Researcher: This site on a sensory transduction histidine kinase from Methanosarcina mixes hydrophobic side chains with charged groups and polar backbone. How does a nanobody cover the greasy parts while compensating the polar ones for the water they lose?

The target sequence is: MSSTPESAALANHNGKLAEEIVQALLPGLVYVGADLDAEYMGRPLEIKSCQMVCQASDRGQRPGRFWFRGDQDQALKEEDGYYALVVLDLGNACFFCLAEARELLKDFSGAMTVSWRTIARRVV

The starting nanobody, numbered sequentially rather than by an antibody scheme, is: QVQLVESGGGLVQPGGSLRLSCAASGFTISDYLMIWVRQAPGKGPEWIAYIGSGLSISRDDSTKGRFTISRDNAKNTLYLQMTSLKPEDTALYYCARNPIIISSREYRGPGTQVTVSS

The predicted pose of the binder on its target:
């Protein structure tokens, strides 16, 4: 996890790019309410993104990781919502997963990260 | 009723090409995220490519750029163009609608068999 200005700017850019990619992939994606929350097929949808490769502080390059919040995950599960997970490589999508929130993660509290490779191995 | 019917499979020699078709009825394919999936004997399903309203994504690690997804909205038909086929591409190929990955189930067709062999 990074806190430098350059890392935060990159994370913000990648988040916006992921939203554009998901919009281009999901014809039924809409934004609703005052906060313009995403919905898909009448259910809430949360977009997550990560880089295909990231620099690990103790070792060279490693697969990027998705960051999940427990409160967000619980809310999505209660509404039968979705995650849209995008992996980026130099501004292009190299992996995508649309998953029901109830199926993606076991219940957890606080926050957790998961390597995109770990999730990709579960894709059938 | 929603229906997906695949065609275009068959026996082909290594290095050959095939174009698979998936004819959809009961819904408009451009309104959904569409996917091609394959399942080889004794293995679990493997996603190949997605196509949405303005973007497609192909799985790079198993197909290495040899497979291209497309659609013809006027014919309500999804396609998978396969080139440089290898024996490990032997599988049942089927199309499906929304959302497939990690989900319990979606509408899918019965599939079309592709066999790559000398």
């Amino acid at each position: 996890m990074s806190s430098t200005p350059e890392s935060a700017a990159l994370a913000n850019h990648n988040g916006k790019l992921a939203e554009e990619i998901v919009q281009a992939l999901l014809p039924g994606l809409v934004y609703v309410g005052a906060d313009l929350d995403a919905e898909y097929m009448g259910r809430p949808l949360e977009i997550k993104s990560c880089q295909m490769v990231c620099q690990a502080s103790d070792r060279g390059q490693r697969p990027g990781r998705f960051w999940f919040r427990g409160d967000q995950d619980q809310a999505l599960k209660e509404e039968d919502g979705y995650y849209a997970l995008v992996v980026l490589d130099l501004g292009n999508a190299c992996f995508f997963c649309l998953a029901e929130a109830r199926e993606l993660l076991k219940d957890f509290s606080g926050a957790m990260t998961v390597s995109w490779r770990t999730i990709a191995r579960r894709v059938v | 009723q929603v229906q997906l019917v695949e065609s275009g499979g068959g026996l082909v020699q290594p290095g050959g090409s095939l174009r698979l078709s998936c004819a959809a009825s009961g819904f408009t394919i451009s309104d959904y995220l569409m996917i091609w999936v394959r399942q080889a004997p004794g293995k679990g399903p493997e996603w190949i490519a997605y196509i949405g309203s303005g973007l497609s994504i192909s799985r790079d690690d198993s197909t290495k750029g040899r497979f291209t997804i497309s659609r013809d909205n006027a014919k309500n038909t999804l396609y998978l163009q396969m080139t440089s086929l290898k024996p490990e591409d032997t599988a049942l190929y089927y199309c499906a609608r929304n959302p497939i990955i990690i989900s319990s189930r979606e509408y899918r067709g019965p599939g079309t068999q592709v066999t790559v062999s000398s």

Modeller: Every structure and binding effect here is inferred by computation, not observed. At the start, the binder's CDR2 lies against target A24 and L25, its framework touches target F95 and V124, and its CDR3 reaches target Y40, C97, E103 and V123.

Researcher: In CDR3, I101 rests against target C97 and V123. What does I to G at position 101 do?

Modeller: It is predicted to be deleterious, so isoleucine stays. Glycine makes a backbone hydrogen bond with target L98, which probably cannot repay the lost hydrophobic packing.

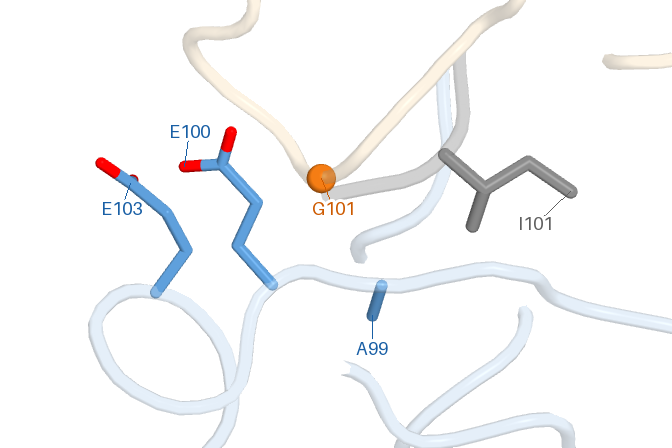
I to G at position 101 near target A99, E100 and E103, with the old binder overlaid on the new pose (old side chain gray, new residue orange, target blue). Here and below, any dashes link polar atoms that lie close in one sampled model; a bond that most other predictions lack is treated as absent in the text.

Researcher: CDR1's L33 contacts target L25, L26 and F96, while CDR3's P99 grazes target L98. What about L to T at position 33 with P to G at position 99?

Modeller: The mutant ranks worse and is dropped. It has no reliable pose, so contacts cannot explain the result, and neither substitution can be singled out.

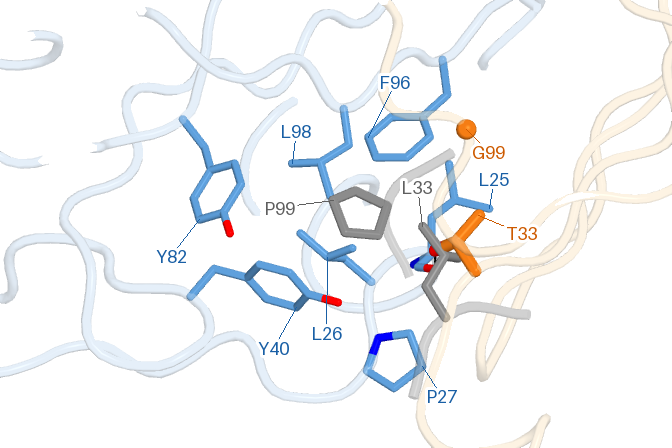
L to T at position 33 and P to G at position 99, with target L25, L26, F96 and L98.

Researcher: G52 in CDR2 lightly touches target A24 and L25. How does G to L at position 52 fare?

Modeller: It is predicted to destabilize the complex greatly, and glycine stays. The pose is uncertain, but leucine may be too bulky this close to the target helix.

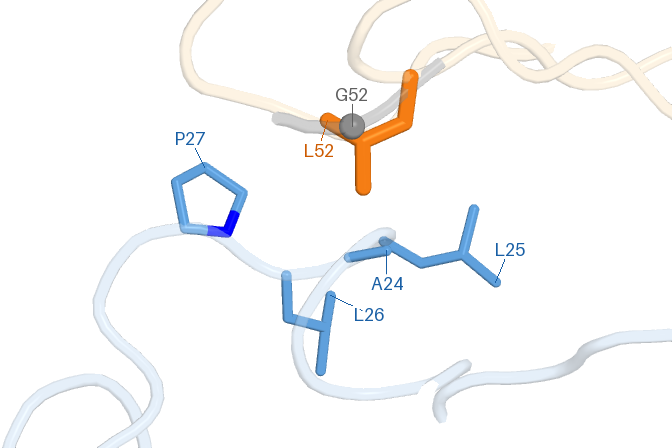
G to L at position 52, with target A24 through P27.

Researcher: And D to Y at position 31, where the CDR1 aspartate just brushes target P27?

Modeller: That is predicted to be neutral and is not kept. Tyrosine also only brushes P27, while binder I101 loses contact with target V123. Position 31 seems too peripheral for a ring to help.

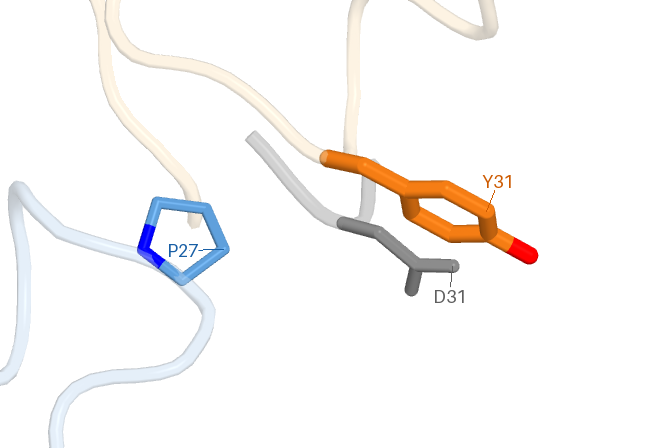
D to Y at position 31, beside target P27.

Researcher: Take L to G at position 33 with S to D at position 103. The leucine lies on target L25, L26 and F96, and the CDR3 serine hardly reaches target E100.

Modeller: This ranks better and becomes the best design so far. Binder G33 grazes target P27, and D103 has no persistent contact. Binder Y50 moves its hydrogen bond from the backbone of target F96 to that of L25, where it also packs, and binder W47 takes over the F96 backbone. Binder L55 loses target I21. Removing the leucine may let the aromatic residues settle differently.

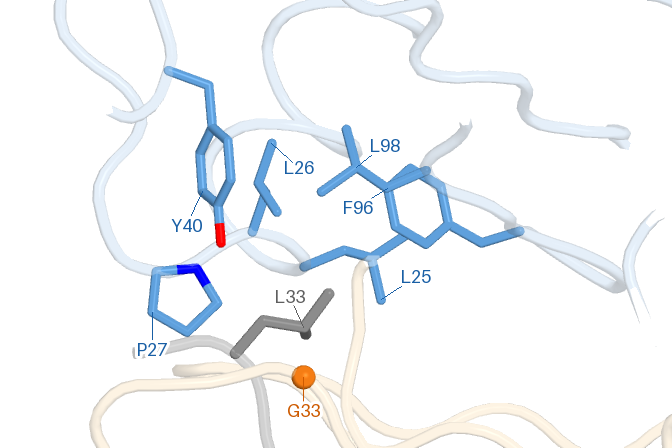
L to G at position 33, with target L25, L26, P27 and F96.

Researcher: With D103 retained, what about G to L at position 33, replacing the glycine that skims target P27?

Modeller: It ranks worse, so G33 stays. Leucine regains target L25, L26 and F96, and the changes at binder W47, Y50 and L55 reverse. This isolates a benefit from glycine and suggests that leucine obstructs a better arrangement of its neighbours.

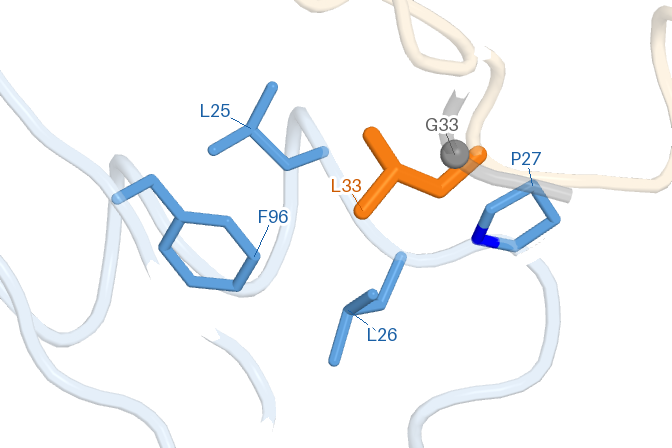
G to L at position 33, with target L25, L26, P27 and F96.

Researcher: In CDR3, N98 now has only slight contact with target Y40, as I100 does with target L98. Suppose we combine N to I at position 98 and I to F at position 100.

Modeller: The pair is predicted to be strongly deleterious and is discarded. Binder I98 meets target F96 and L98, but F100 finds no steady partner. The pose shifts, and binder W47 and Y50 lose their hydrogen bonds to the target backbone, which may outweigh the added packing.

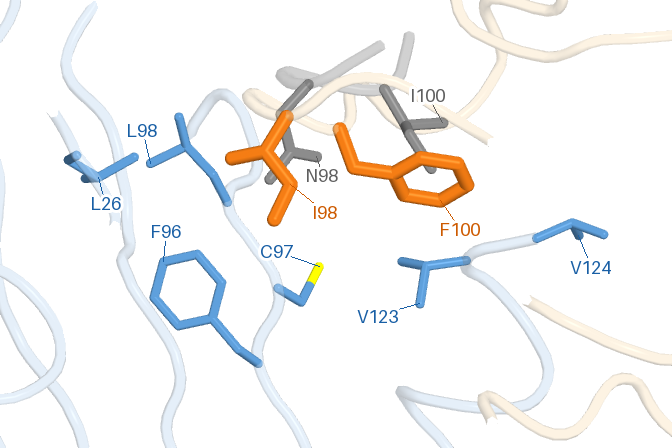
N to I at position 98 and I to F at position 100, with target F96, C97, L98 and V123.

Researcher: CDR2's S53 hydrogen-bonds to the backbone of target A24 through both its backbone and side chain, and leans on target P27. What of S to M at position 53, plus I to M at position 100, at the fringe of target L98?

Modeller: That mutant ranks far worse and is set aside. Without a dependable pose, the cause stays open.

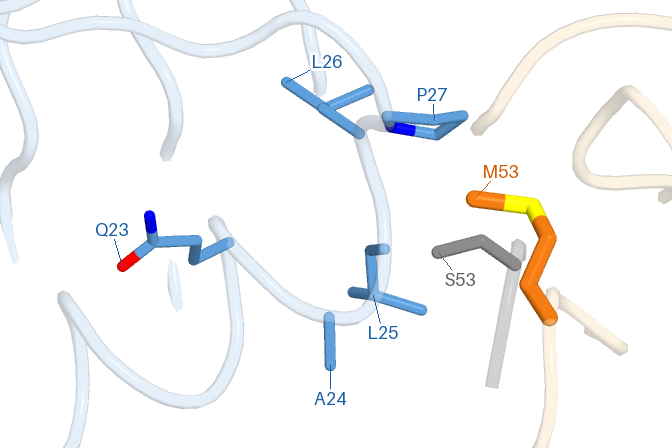
S to M at position 53 in the double mutant, with target Q23 through P27.

Researcher: And S to M at position 53 alone, starting from those same contacts?

Modeller: It too is predicted to destabilize the complex greatly, so serine stays. Methionine keeps the backbone pairing with target A24 and the contact with P27, but lacks the hydroxyl's hydrogen bond. That loss or the extra bulk may be responsible.

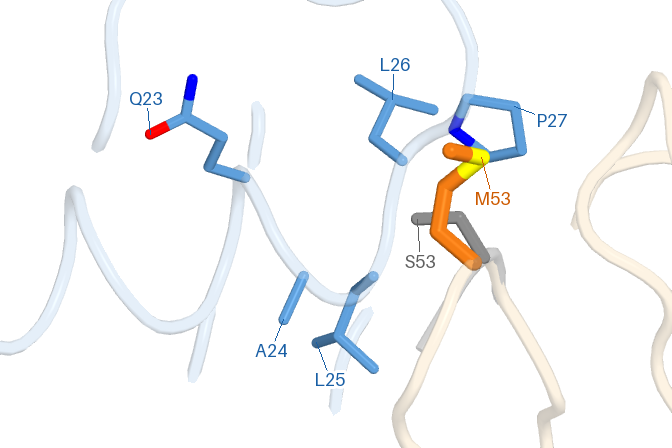
S to M at position 53 alone, with target Q23 through P27.

Researcher: Consider S to D at position 53, again beside target A24 and P27, with R to Y at position 59. That CDR2 arginine sits near the like-charged target R117.

Modeller: The combination is predicted to be neutral and is not carried forward. The binder adopts a different pose, where D53 has no lasting contact and Y59 grazes target M52. Relieved repulsion might offset the lost bonds, but this says little about aspartate in the original pose.

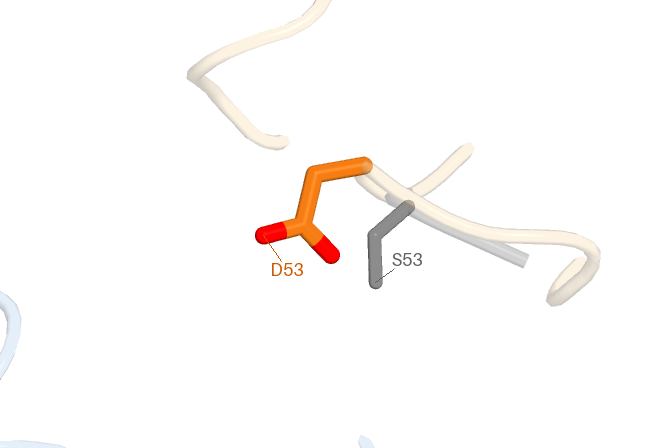
S to D at position 53, with the old binder overlaid on the new pose and no target residue near enough to draw.

Researcher: I102 in CDR3 makes only glancing contact with target E103. What follows from I to S at position 102?

Modeller: It is predicted to be beneficial and joins the best design so far. Serine hydrogen-bonds to target E100 and sits against it. Binder P99 also gains E100, while binder I100 pairs with the backbone of target L98 and contacts V123. A small hydroxyl probably suits this acidic patch better than a hydrocarbon.

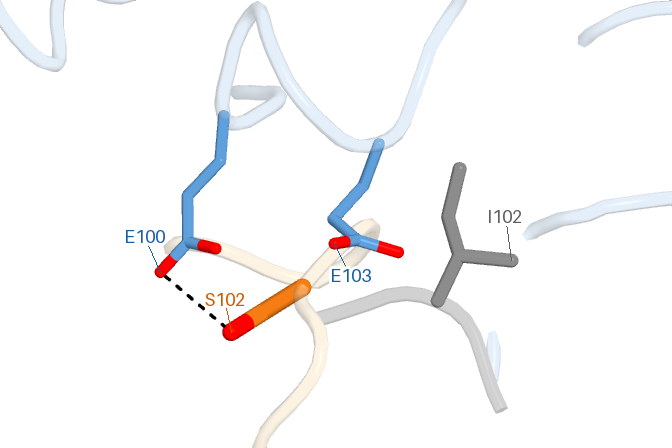
I to S at position 102 near target E100 and E103, with the old binder overlaid on the new pose.

Researcher: Binder I101 now nestles among target C97, A99, E103, L104 and R122, with backbone bonds to L98 and E100. How about I to W at position 101?

Modeller: It ranks worse, and isoleucine remains. Tryptophan additionally reaches target I119 and V123 and bonds to the R122 backbone, but the pairing with L98 and E100 disappears, as does binder D103's bond to E100. The ring probably lifts the loop off the strand.

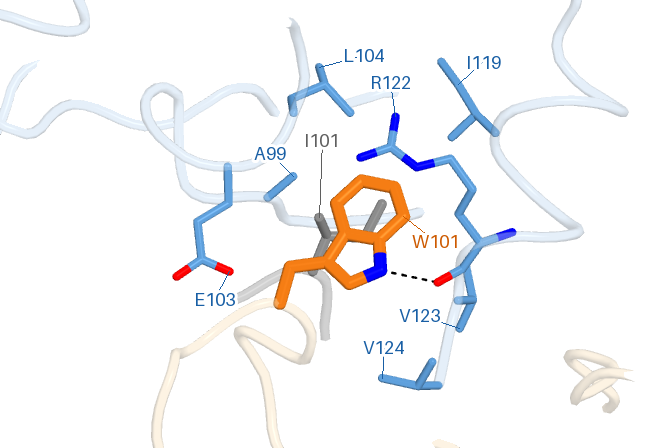
I to W at position 101, with target A99, E103, L104, I119, R122 and V123.

Researcher: Binder P99 lies against target Y82, L98 and E100. What does P to W at position 99 give?

Modeller: It is predicted to be deleterious and is not kept. Tryptophan contacts target F95, F96, C97 and V123 and pairs with the L98 backbone. Binder N98 gains a bond to target Y40 but leaves L98, binder I100 trades target V123 for L98, and binder I101 loses target L104. Fitting the ring may cost more than it returns.

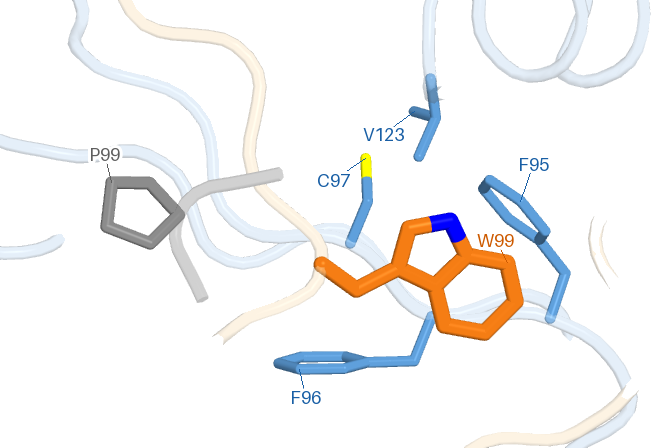
P to W at position 99 near target F95, F96, C97 and V123, with the old binder overlaid on the new pose.

Researcher: What about G to S at position 54 with P to N at position 99? The CDR2 glycine pairs with the backbone of target A24, and the proline still touches target Y82, L98 and E100.

Modeller: Together they are predicted to stabilize the complex, and both are kept. Binder S54 preserves the A24 bond. Binder N99 hydrogen-bonds to the backbones of target F96 and L98 and contacts C97 and V123. Binder N98 gains its bond to target Y40, binder I100 exchanges its backbone bond with target L98 for packing, and both I100 and W47 lose target V123. A compact amide may suit this strand, though neither substitution is isolated.

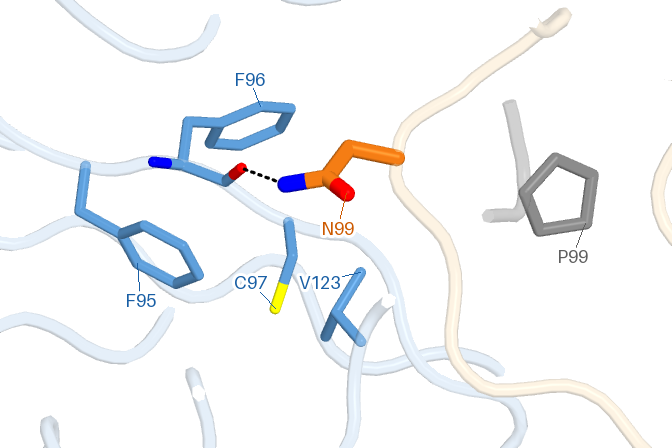
P to N at position 99 near target F95, F96, C97 and V123, with the old binder overlaid on the new pose.

Researcher: Binder D31 skims target P27, while CDR2's L55 rests on target A24 and L25 and bonds to the A24 backbone. What happens with D to R at position 31 and L to F at position 55?

Modeller: The mutant ranks far worse and is dropped. No trustworthy pose emerges. Phenylalanine might crowd the helix, but the arginine could also be responsible.

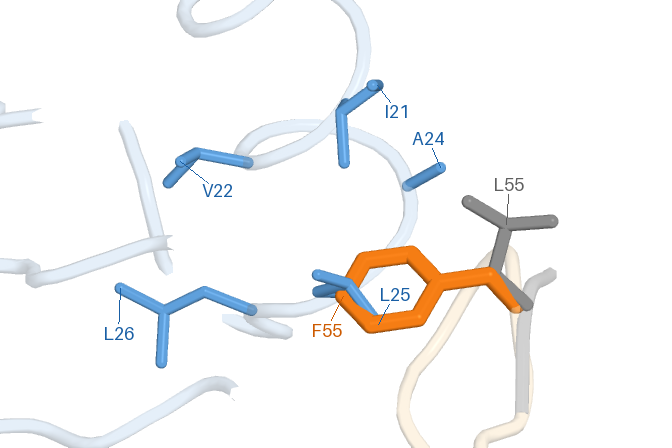
L to F at position 55 near target I21, A24 and L25, with the mutant overlaid on the earlier pose.

Researcher: Which design ranks best overall?

Modeller: The one carrying G33, S54, N99, S102 and D103. It ranks far better than the start, and its interface is predicted with confidence. Its sequence is: QVQLVESGGGLVQPGGSLRLSCAASGFTISDYGMIWVRQAPGKGPEWIAYIGSSLSISRDDSTKGRFTISRDNAKNTLYLQMTSLKPEDTALYYCARNNIISDSREYRGPGTQVTVSS

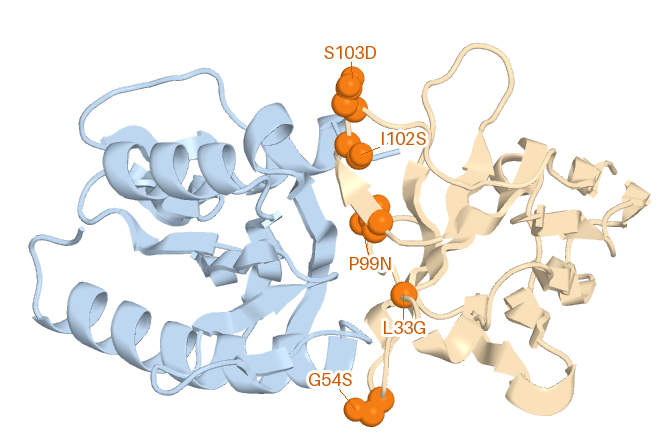
The final complex, with the target pale blue, the binder pale orange and side chains that differ from the start as orange spheres.

Researcher: So what does this target want from a binder?

Modeller: The predictions favor hydrogen bonds to the target backbone, flanked by hydrophobic packing. At target A24 and L25, that means a compact CDR2 turn of G52, S53 and S54, supported by aromatic Y50 and aliphatic L55 and I57, with binder G33 apparently leaving room. In the framework, W47 covers target F95, and V37 and P45 cover target V124.

Along the target strand from F96 to E100, they favor a medium-sized hydrophobic residue at binder position 101 and a small hydroxyl at 102. Binder N98 and N99 supply amides for target Y40 and the F96 backbone, though their separate contributions are unresolved.

They disfavor leucine at binder positions 33 and 52, methionine at 53, tryptophan at 99, and either glycine or tryptophan at 101. Extra contact from a large side chain seems a poor trade when it displaces hydrogen bonds to the target backbone.